Designing a three-helix minibinder against Aspartyl-tRNA amidotransferase

One arginine gives this site its character: it sits on a helix of the target, its long side chain flanked by acidic residues, other basic residues and greasy patches. A binder can meet it with opposite charge, with a packing surface, or with both. The protein is Aspartyl-tRNA amidotransferase from the Parcubacteria group, and the binder is a minibinder of 84 residues. Every gain, loss or null result reported here is a computational prediction, as are the structures themselves; none has been measured.

Target sequence: MSLYETILADLTTAMKEQNAEKREVLRLIKSALKNEAIAQGTDQLDDEGSTAVLIKEGKKRRDSIEQFAAGGRQDLADKEQAELAIIQTYLPAQISEEDIRTAVQAVISETGSNQFGAVMGQAMQRLKGQADGDVVKKIVQEFITG
Starting binder: MVEEIDKEIRRLEKQLDKQQRGLDKQREKNKKKIIKLMKKGKTAEVNKLSQKLDLLVEIVDEPPFTGFFRIKQSLERKKKRLER

Structure prediction before any mutation:
């Protein structure tokens, strides 16, 4: 079953079980997946497309968590974290920060480049779906600036 | 008869999708507004808008939204019986 089909089936299950929190998040994910499918002119996304949407939805929550926490509203940040946790169950297992550093080092060594854009672009390509883009960015900056 | 059931399922899905997208857009708009108010130190307005955001979640769980889902499930079960 595709990732798209899995999410739709899980939404149906959450609605039958009256799991309100999971139902809301899956419904938001379905809405985002549908918008992207319409934009691509397709009936449903493939796994790559669905993963890209989930990564974007996850980033929205991480940004909100940061802003709410910085403003002293941990209660609002916690709500966003709960949504993020559900989204993450549909993403590939996230690799460790150590593995991200290894991948970034490999990109620098293989390309011979310390240019942020080149390193970041290739690192994200290799780590697609397995790593938070903000974490990868921070690590790339560390290697380039020392 | 199966064709008519399929047509009704697609109609209900379209209605549901439209309502969900509208609520999602409103939810995003309210989150951005909360962040702006929070940066201005307007605590009372943040609390009021946060409560409104919670109410949007409750609206999604109320009829007719859940009613559409139950009708869709009933139609899908009927379709499966007819296809046997």
């Amino acid at each position: 079953m595709s990732l798209y089909e899995t999410i739709l089936a899980d939404l149906t299950t959450a609605m039958k079980e009256q799991n309100a929190e999971k139902r809301e998040v899956l419904r938001l994910i379905k809405s985002a997946l549908k918008n992207e499918a319409i934009a691509q002119g397709t009936d449903q996304l493939d796994d790559e497309g669905s993963t890209a949407v989930l990564i974007k939805e996850g980033k929205k929550r991480r940004d909100s968590i940061e802003q709410f926490a910085a403003g002293g509203r941990q209660d609002l940040a916690d709500k966003e974290q709960a949504e993020l946790a559900i989204i993450q169950t549909y993403l590939p297992a996230q690799i460790s920060e150590e593995d991200i550093r290894t991948a970034v080092q490999a990109v620098i060594s293989e390309t011979g480049s310390n240019q942020f854009g080149a390193v970041m672009g290739q690192a994200m390509q290799r780590l697609k779906g397995q790593a938070d883009g903000d974490v990868v960015k921070k690590i790339v900056q560390e290697f380039i600036t020392g | 008869m199966v064709e008519e059931i399929d047509k009704e399922i697609r109609r209900l899905e379209k209605q549901l999708d439209k309502q969900q997208r509208g609520l999602d857009k409103q939810r995003e708009k309210n989150k951005k507004k909360i962040i702006k108010l929070m940066k201005k130190g307007k605590t009372a307005e943040v609390n009021k808008l946060s409560q409104k955001l919670d109410l949007l979640v409750e609206i999604v769980d109320e009829p007719p939204f859940t009613g559409f889902f139950r009708i869709k499930q009933s139609l899908e079960r009927k379709k499966k019986r007819l296809e046997r």

The arginine is target Arg27. In the starting model, three binder residues meet it: Gln20 and Val60 by packing, Asp24 by a salt bridge. Binder helix 1 supplies most of the interface, with charged residues toward one end and Ile34, Ile35 and Met38 around target Phe68 further along. Helix 2 adds polar and acidic contacts, and helix 3 rests Phe69 on target Thr12 and Met15. Each variant is compared with the template, the best design so far, and replaces it only by ranking better.

The first variant combines Lys31Ala on helix 1 with Phe69Leu on helix 3. Lys31 forms a salt bridge with target Glu80, though it also lies near the like-charged Arg61; Phe69 packs on target Thr12 and Met15. The pair ranks worse than the template. The model does not place either new side chain reliably, so no new contacts can be read. Both mutations shorten a side chain that was in contact, which may explain the drop, but their shares cannot be separated.

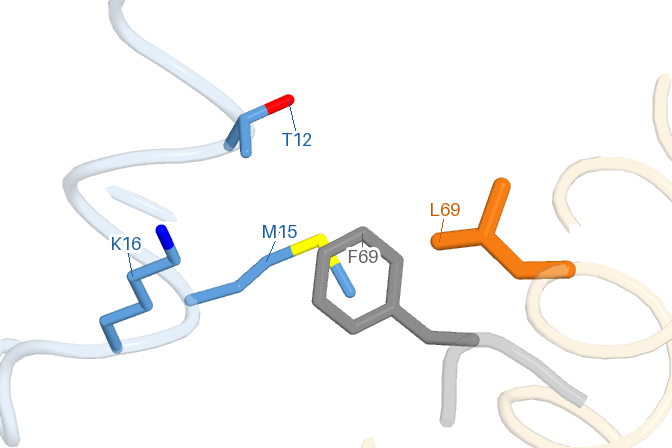
Close-up of Phe69Leu, with the old side chain gray, the new one orange, and target Thr12, Met15 and Lys16 blue. The close-ups each come from a single predicted structure, whose polar contacts are dashed; the text counts only contacts that most of the models share.

Next comes a single mutation, Thr43Asn, on helix 2, where Thr43 has no steady contact with the target. Predicted affinity is essentially unchanged. Asn43 only grazes target Arg73, which fits a swap of one small polar residue for another at the edge of the interface.

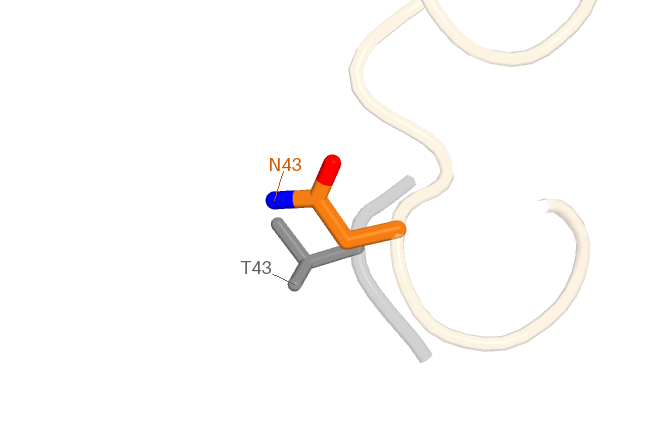
Close-up of Thr43Asn, with no target residue near enough to be drawn.

Another variant carries Asn47Asp on helix 2 with Phe65Tyr and Arg70Phe on helix 3. Asn47 hydrogen-bonds to target Arg73, while Phe65 and Arg70 have no steady target contact. Together the three are predicted to be harmless, no more. Asp47 now makes a salt bridge with Arg73, and the other two positions still touch nothing steadily. One polar contact seems to have replaced another of similar worth.

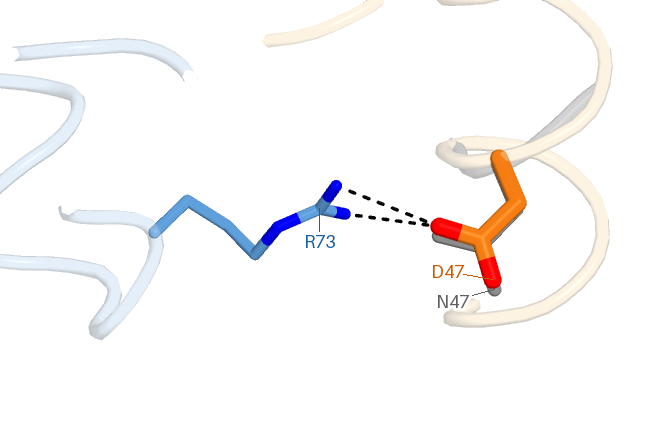
Close-up of Asn47Asp beside target Arg73.

Three mutations on helix 1 follow: Gln20Lys, Asp24Ile and Ile35Val. Gln20 packs on target Arg27; Asp24 has a salt bridge with Arg27, packing on Leu28 and a hydrogen bond to Ser31; Ile35 packs on Gln67 and Phe68. The variant ranks level with the template. Lys20 lies close to the like-charged Arg27, Ile24 packs on Arg27, Leu28 and Ser31, and Val35 keeps both of its partners. Binder Glu28 also gains a salt bridge with target Arg61, which may offset some of the lost charge pairing.

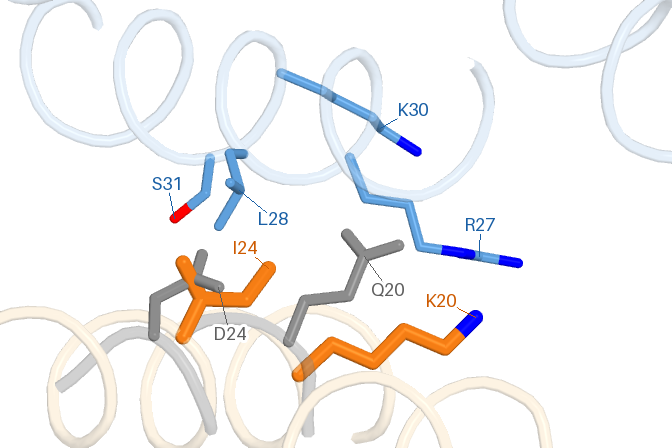
Close-up of Asp24Ile and Gln20Lys near target Arg27, Leu28, Lys30 and Ser31.

Val60Trp on helix 2 is tried with Gln73Tyr on helix 3. Val60 packs on target Arg27, and Gln73 makes only weak contact with Thr12 and Lys16. Predicted binding is neither stronger nor weaker. Trp60 still packs on Arg27 and adds a hydrogen bond to Glu24, while Tyr73 packs on Thr12, but Phe69 loses its own contact with Thr12. The larger rings appear to trade contacts rather than add a clear advantage.

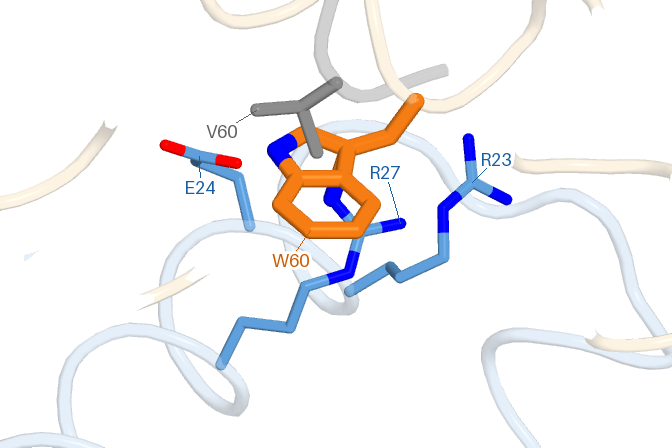
Close-up of Val60Trp near target Arg23, Glu24 and Arg27.

Met38Val on helix 1 and Val57Ile on helix 2 form the next variant. Met38 packs on target Phe68, Gly71 and Arg73; Val57 packs on Glu24. The modelled interface neither improves nor deteriorates. Both new residues keep every one of those contacts, as might be expected when one hydrophobic side chain replaces another.

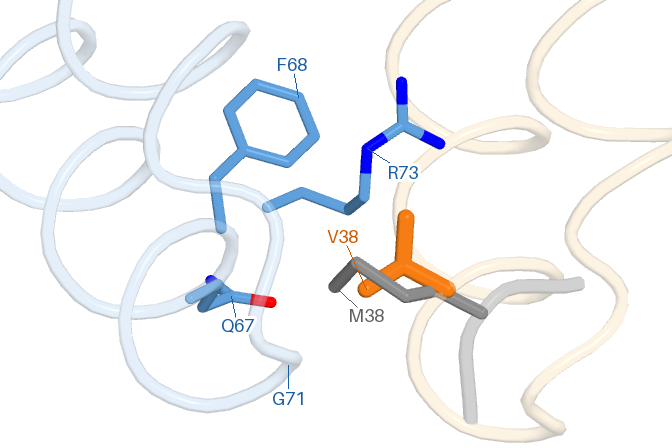
Close-up of Met38Val near target Gln67, Phe68, Gly71 and Arg73.

On helix 3, Phe65Met is paired with Gln73Met. Phe65 has no steady target contact, and Gln73 has only its weak ones with Thr12 and Lys16. The variant ranks about the same. Met65 reaches target Leu11, Met15 and Arg27, whereas Met73 touches nothing steadily. The contacts gained by Met65 do not explain why the ranking fails to move.

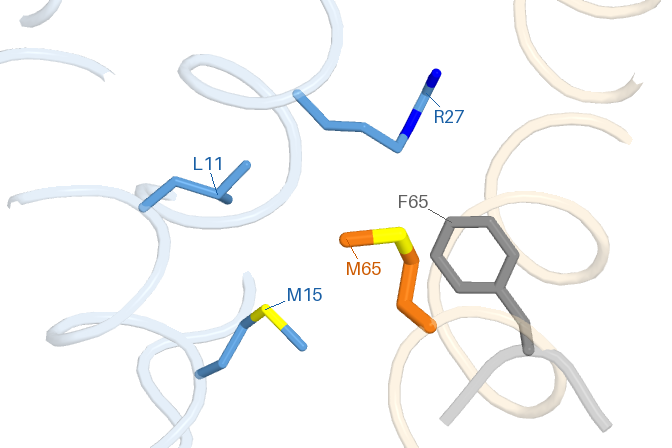
Close-up of Phe65Met near target Leu11, Met15 and Arg27.

The following variant joins Gln20Asp on helix 1 with Val57Ala and Asp61Gln on helix 2. Gln20 packs on target Arg27, Val57 packs on Glu24, and Asp61 has a salt bridge with Arg23. Predicted affinity increases, and all three mutations enter the template. Asp20 packs on Arg27 and forms salt bridges with Arg27 and Lys30. Gln61 packs on Ala20 and Arg23 and hydrogen-bonds to Arg23, while Ala57 barely meets Glu24. The added negative charge of Asp20 among basic residues is a plausible source of the gain, but it is not isolated here.

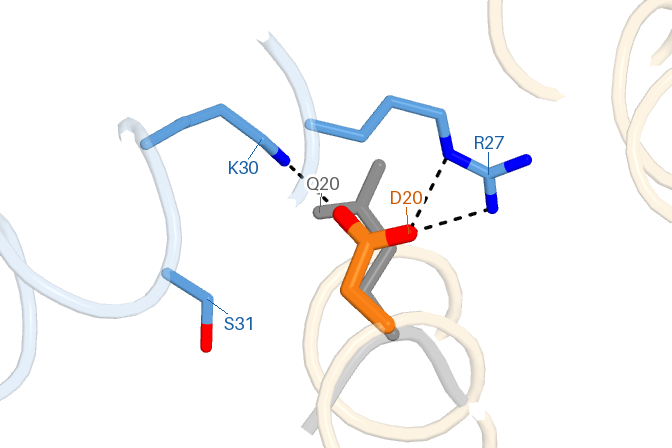
Close-up of Gln20Asp near target Arg27, Lys30 and Ser31.

Against this new template, Ile35Ser on helix 1 is combined with Asp54Leu on helix 2. Ile35 packs on target Gln67 and Phe68, and Asp54 has a salt bridge with Lys79. The variant ranks worse. Ser35 keeps only a hydrogen bond to Gln67, and Leu54 packs on Lys79 without a charge to offer it. One hydrophobic contact and one charge pair are gone, and either loss could be responsible.

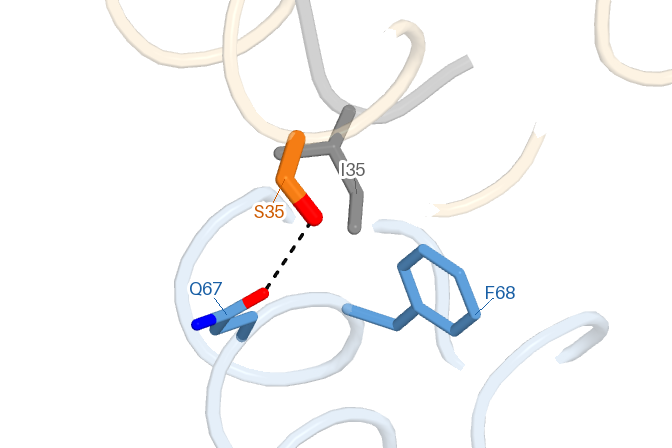
Close-up of Ile35Ser near target Gln67 and Phe68.

Gln73Asp, on helix 3, is tested alone. In the current template, Gln73 packs on target Thr12. This mutation is predicted to be helpful, and it joins the template. Asp73 forms a salt bridge with target Lys16, a natural match of opposite charges, and since nothing else is mutated, the improvement belongs to this mutation.

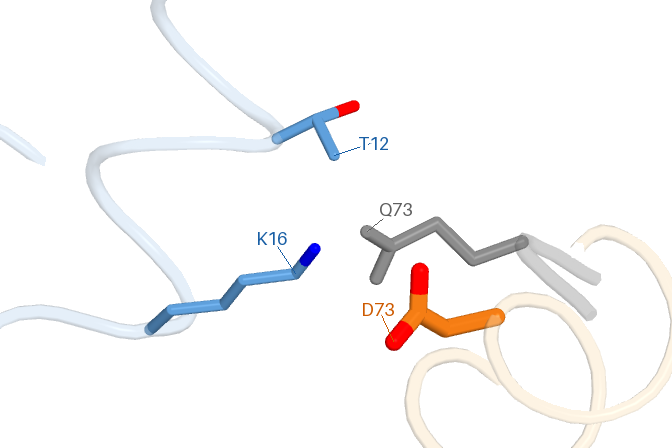
Close-up of Gln73Asp near target Thr12 and Lys16.

Arg27Tyr and Met38Val on helix 1 are then joined by Phe69Ile on helix 3. Binder Arg27 packs on target Leu28 and has a salt bridge with Glu83, despite lying near the like-charged Arg61. Met38 packs on Phe68, Gly71 and Arg73, and Phe69 on Thr12 and Met15. Predicted binding is far weaker. Tyr27 packs on Glu24 and Leu28 and hydrogen-bonds to Glu24 but has no positive charge for Glu83; Val38 keeps its contacts; Ile69 keeps only Met15. Losing the arginine's charge is a likely contributor, though the smaller residue at 69 may matter too.

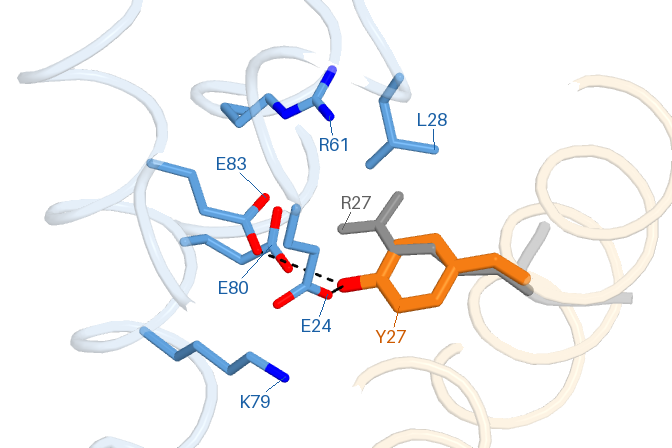
Close-up of binder Arg27Tyr near target Glu24, Leu28, Arg61, Lys79, Glu80 and Glu83.

Gln61Asp on helix 2 restores the starting residue there, and it comes with Asp73Glu on helix 3. Gln61 packs on target Ala20 and Arg23 and hydrogen-bonds to Arg23; Asp73 has its salt bridge with Lys16. The pair is predicted to be harmful. Asp61 regains a salt bridge with Arg23 but loses Ala20, and Glu73 packs on Thr12 without pairing with Lys16. The loss of that charge pair may count, but the two mutations cannot be told apart.

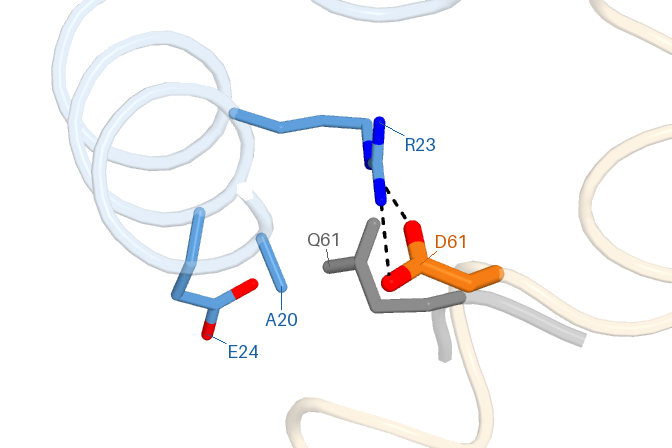
Close-up of Gln61Asp near target Ala20, Arg23 and Glu24.

Two aromatic swaps on helix 3 come together: Phe65Tyr and Phe69Trp. Phe65 has no steady target contact in the template, and Phe69 packs on target Thr12 and Met15. The modelled interface improves, and both mutations are kept. Tyr65 packs on Met15 and Arg27, and Trp69 on Leu11 and Met15. A broader aromatic surface against these side chains is a reasonable explanation, though credit stays shared.

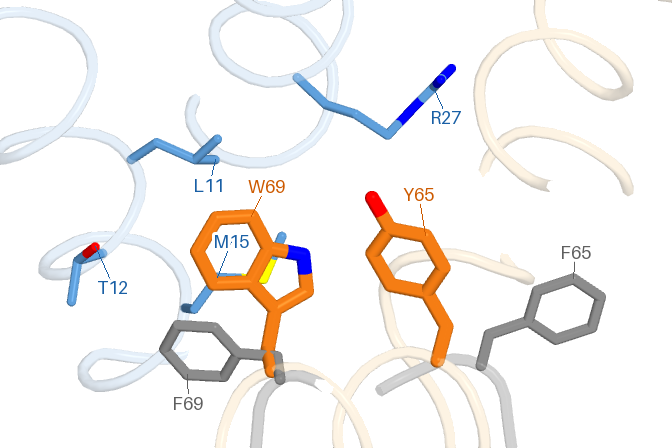
Close-up of Phe69Trp and Phe65Tyr near target Leu11, Thr12, Met15 and Arg27.

Ile34Ala on helix 1 is paired with Val60Pro on helix 2. Ile34 packs on target Phe68, and Val60 on Glu24 and Arg27. Predicted affinity decreases. Neither new residue has a steady target contact, and Gln61, next to the proline, loses its contacts with Ala20 and its hydrogen bond to Arg23. Proline fits poorly within a helix, so a local disturbance is possible, alongside the simple loss of bulk at 34.

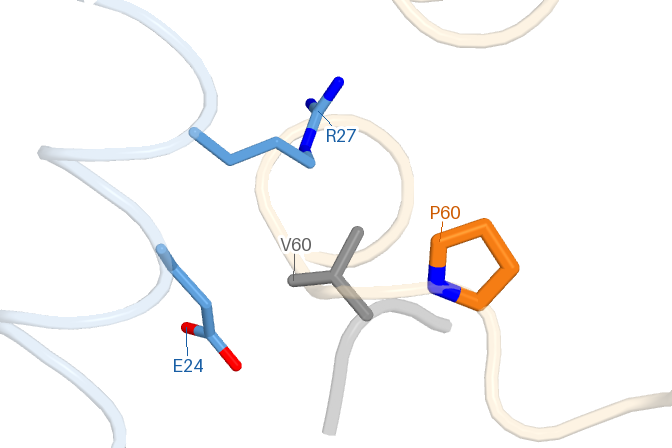
Close-up of Val60Pro near target Glu24 and Arg27.

Lys39Leu on helix 1 is tried with Asn47Asp on helix 2. Lys39 has no steady target contact, and Asn47 hydrogen-bonds to target Arg73. The variant ranks on a par with the template. Leu39 still touches nothing steadily, and Asp47 again exchanges the hydrogen bond for a salt bridge, apparently with little net effect.

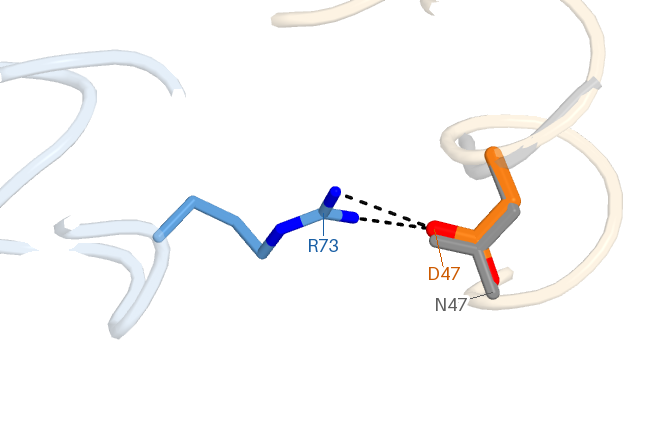
Close-up of Asn47Asp beside target Arg73 in the later template.

Met38Ala on helix 1 and Asn47Asp on helix 2 are next combined with Trp69Val on helix 3. Met38 packs on target Phe68, Gly71 and Arg73, Asn47 hydrogen-bonds to Arg73, and Trp69 packs on Leu11 and Met15. This variant ranks worse. Ala38 loses Phe68 and only brushes Gly71 and Arg73, Asp47 makes its salt bridge, and Val69 keeps Met15 alone. Lost hydrophobic surface at 38, at 69 or at both is the likeliest reason.

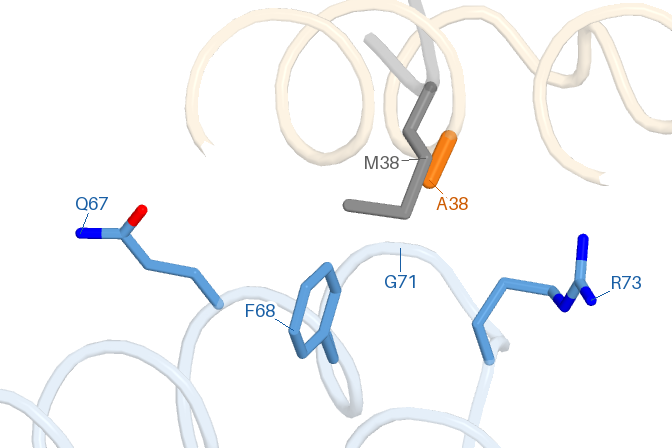
Close-up of Met38Ala near target Gln67, Phe68, Gly71 and Arg73.

The best design is therefore the template holding Gln20Asp, Val57Ala, Asp61Gln, Phe65Tyr, Phe69Trp and Gln73Asp. It ranks far better than the starting binder, and its interface is modelled with confidence.

Final binder: MVEEIDKEIRRLEKQLDKQDRGLDKQREKNKKKIIKLMKKGKTAEVNKLSQKLDLLAEIVQEPPYTGFWRIKDSLERKKKRLER

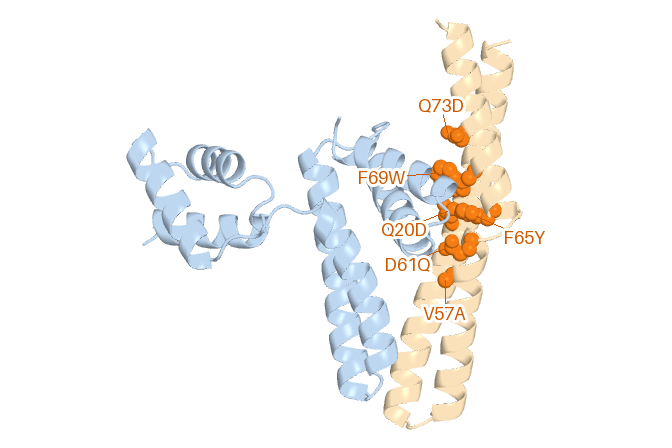
The whole final complex, with the target pale blue, the binder pale orange and the side chains that differ from the start shown as orange spheres.

Taken together, the predictions favor a binder that answers this target's basic helix face with acids and its hydrophobic patches with bulk. The clearest lesson is at position 73, where aspartate, tested alone, helps by pairing with target Lys16; tyrosine and methionine there bring no gain in their combinations. Aspartate at 20, facing target Arg27 and Lys30, and glutamine at 61, beside Ala20 and Arg23, belong to improved designs, though neither is proven alone. Position 24 is less strict than its salt bridge suggests, since isoleucine is tolerated in combination.

Positions 34, 35 and 38 seem to need hydrophobic side chains around target Phe68: valine is tolerated at 35 and 38 in combination, while variants with serine at 35 or alanine at 34 or 38 rank worse. Position 69 appears to favor a large aromatic, as every variant with a smaller aliphatic residue there ranks worse, always with other changes present. Position 47 accepts asparagine or aspartate opposite target Arg73. What the predictions advise against, with the same caution about combined mutations, is removing the positive charge at binder positions 27 and 31, which face target Glu83 and Glu80, giving up the acid at 54 near Lys79, or placing proline at 60.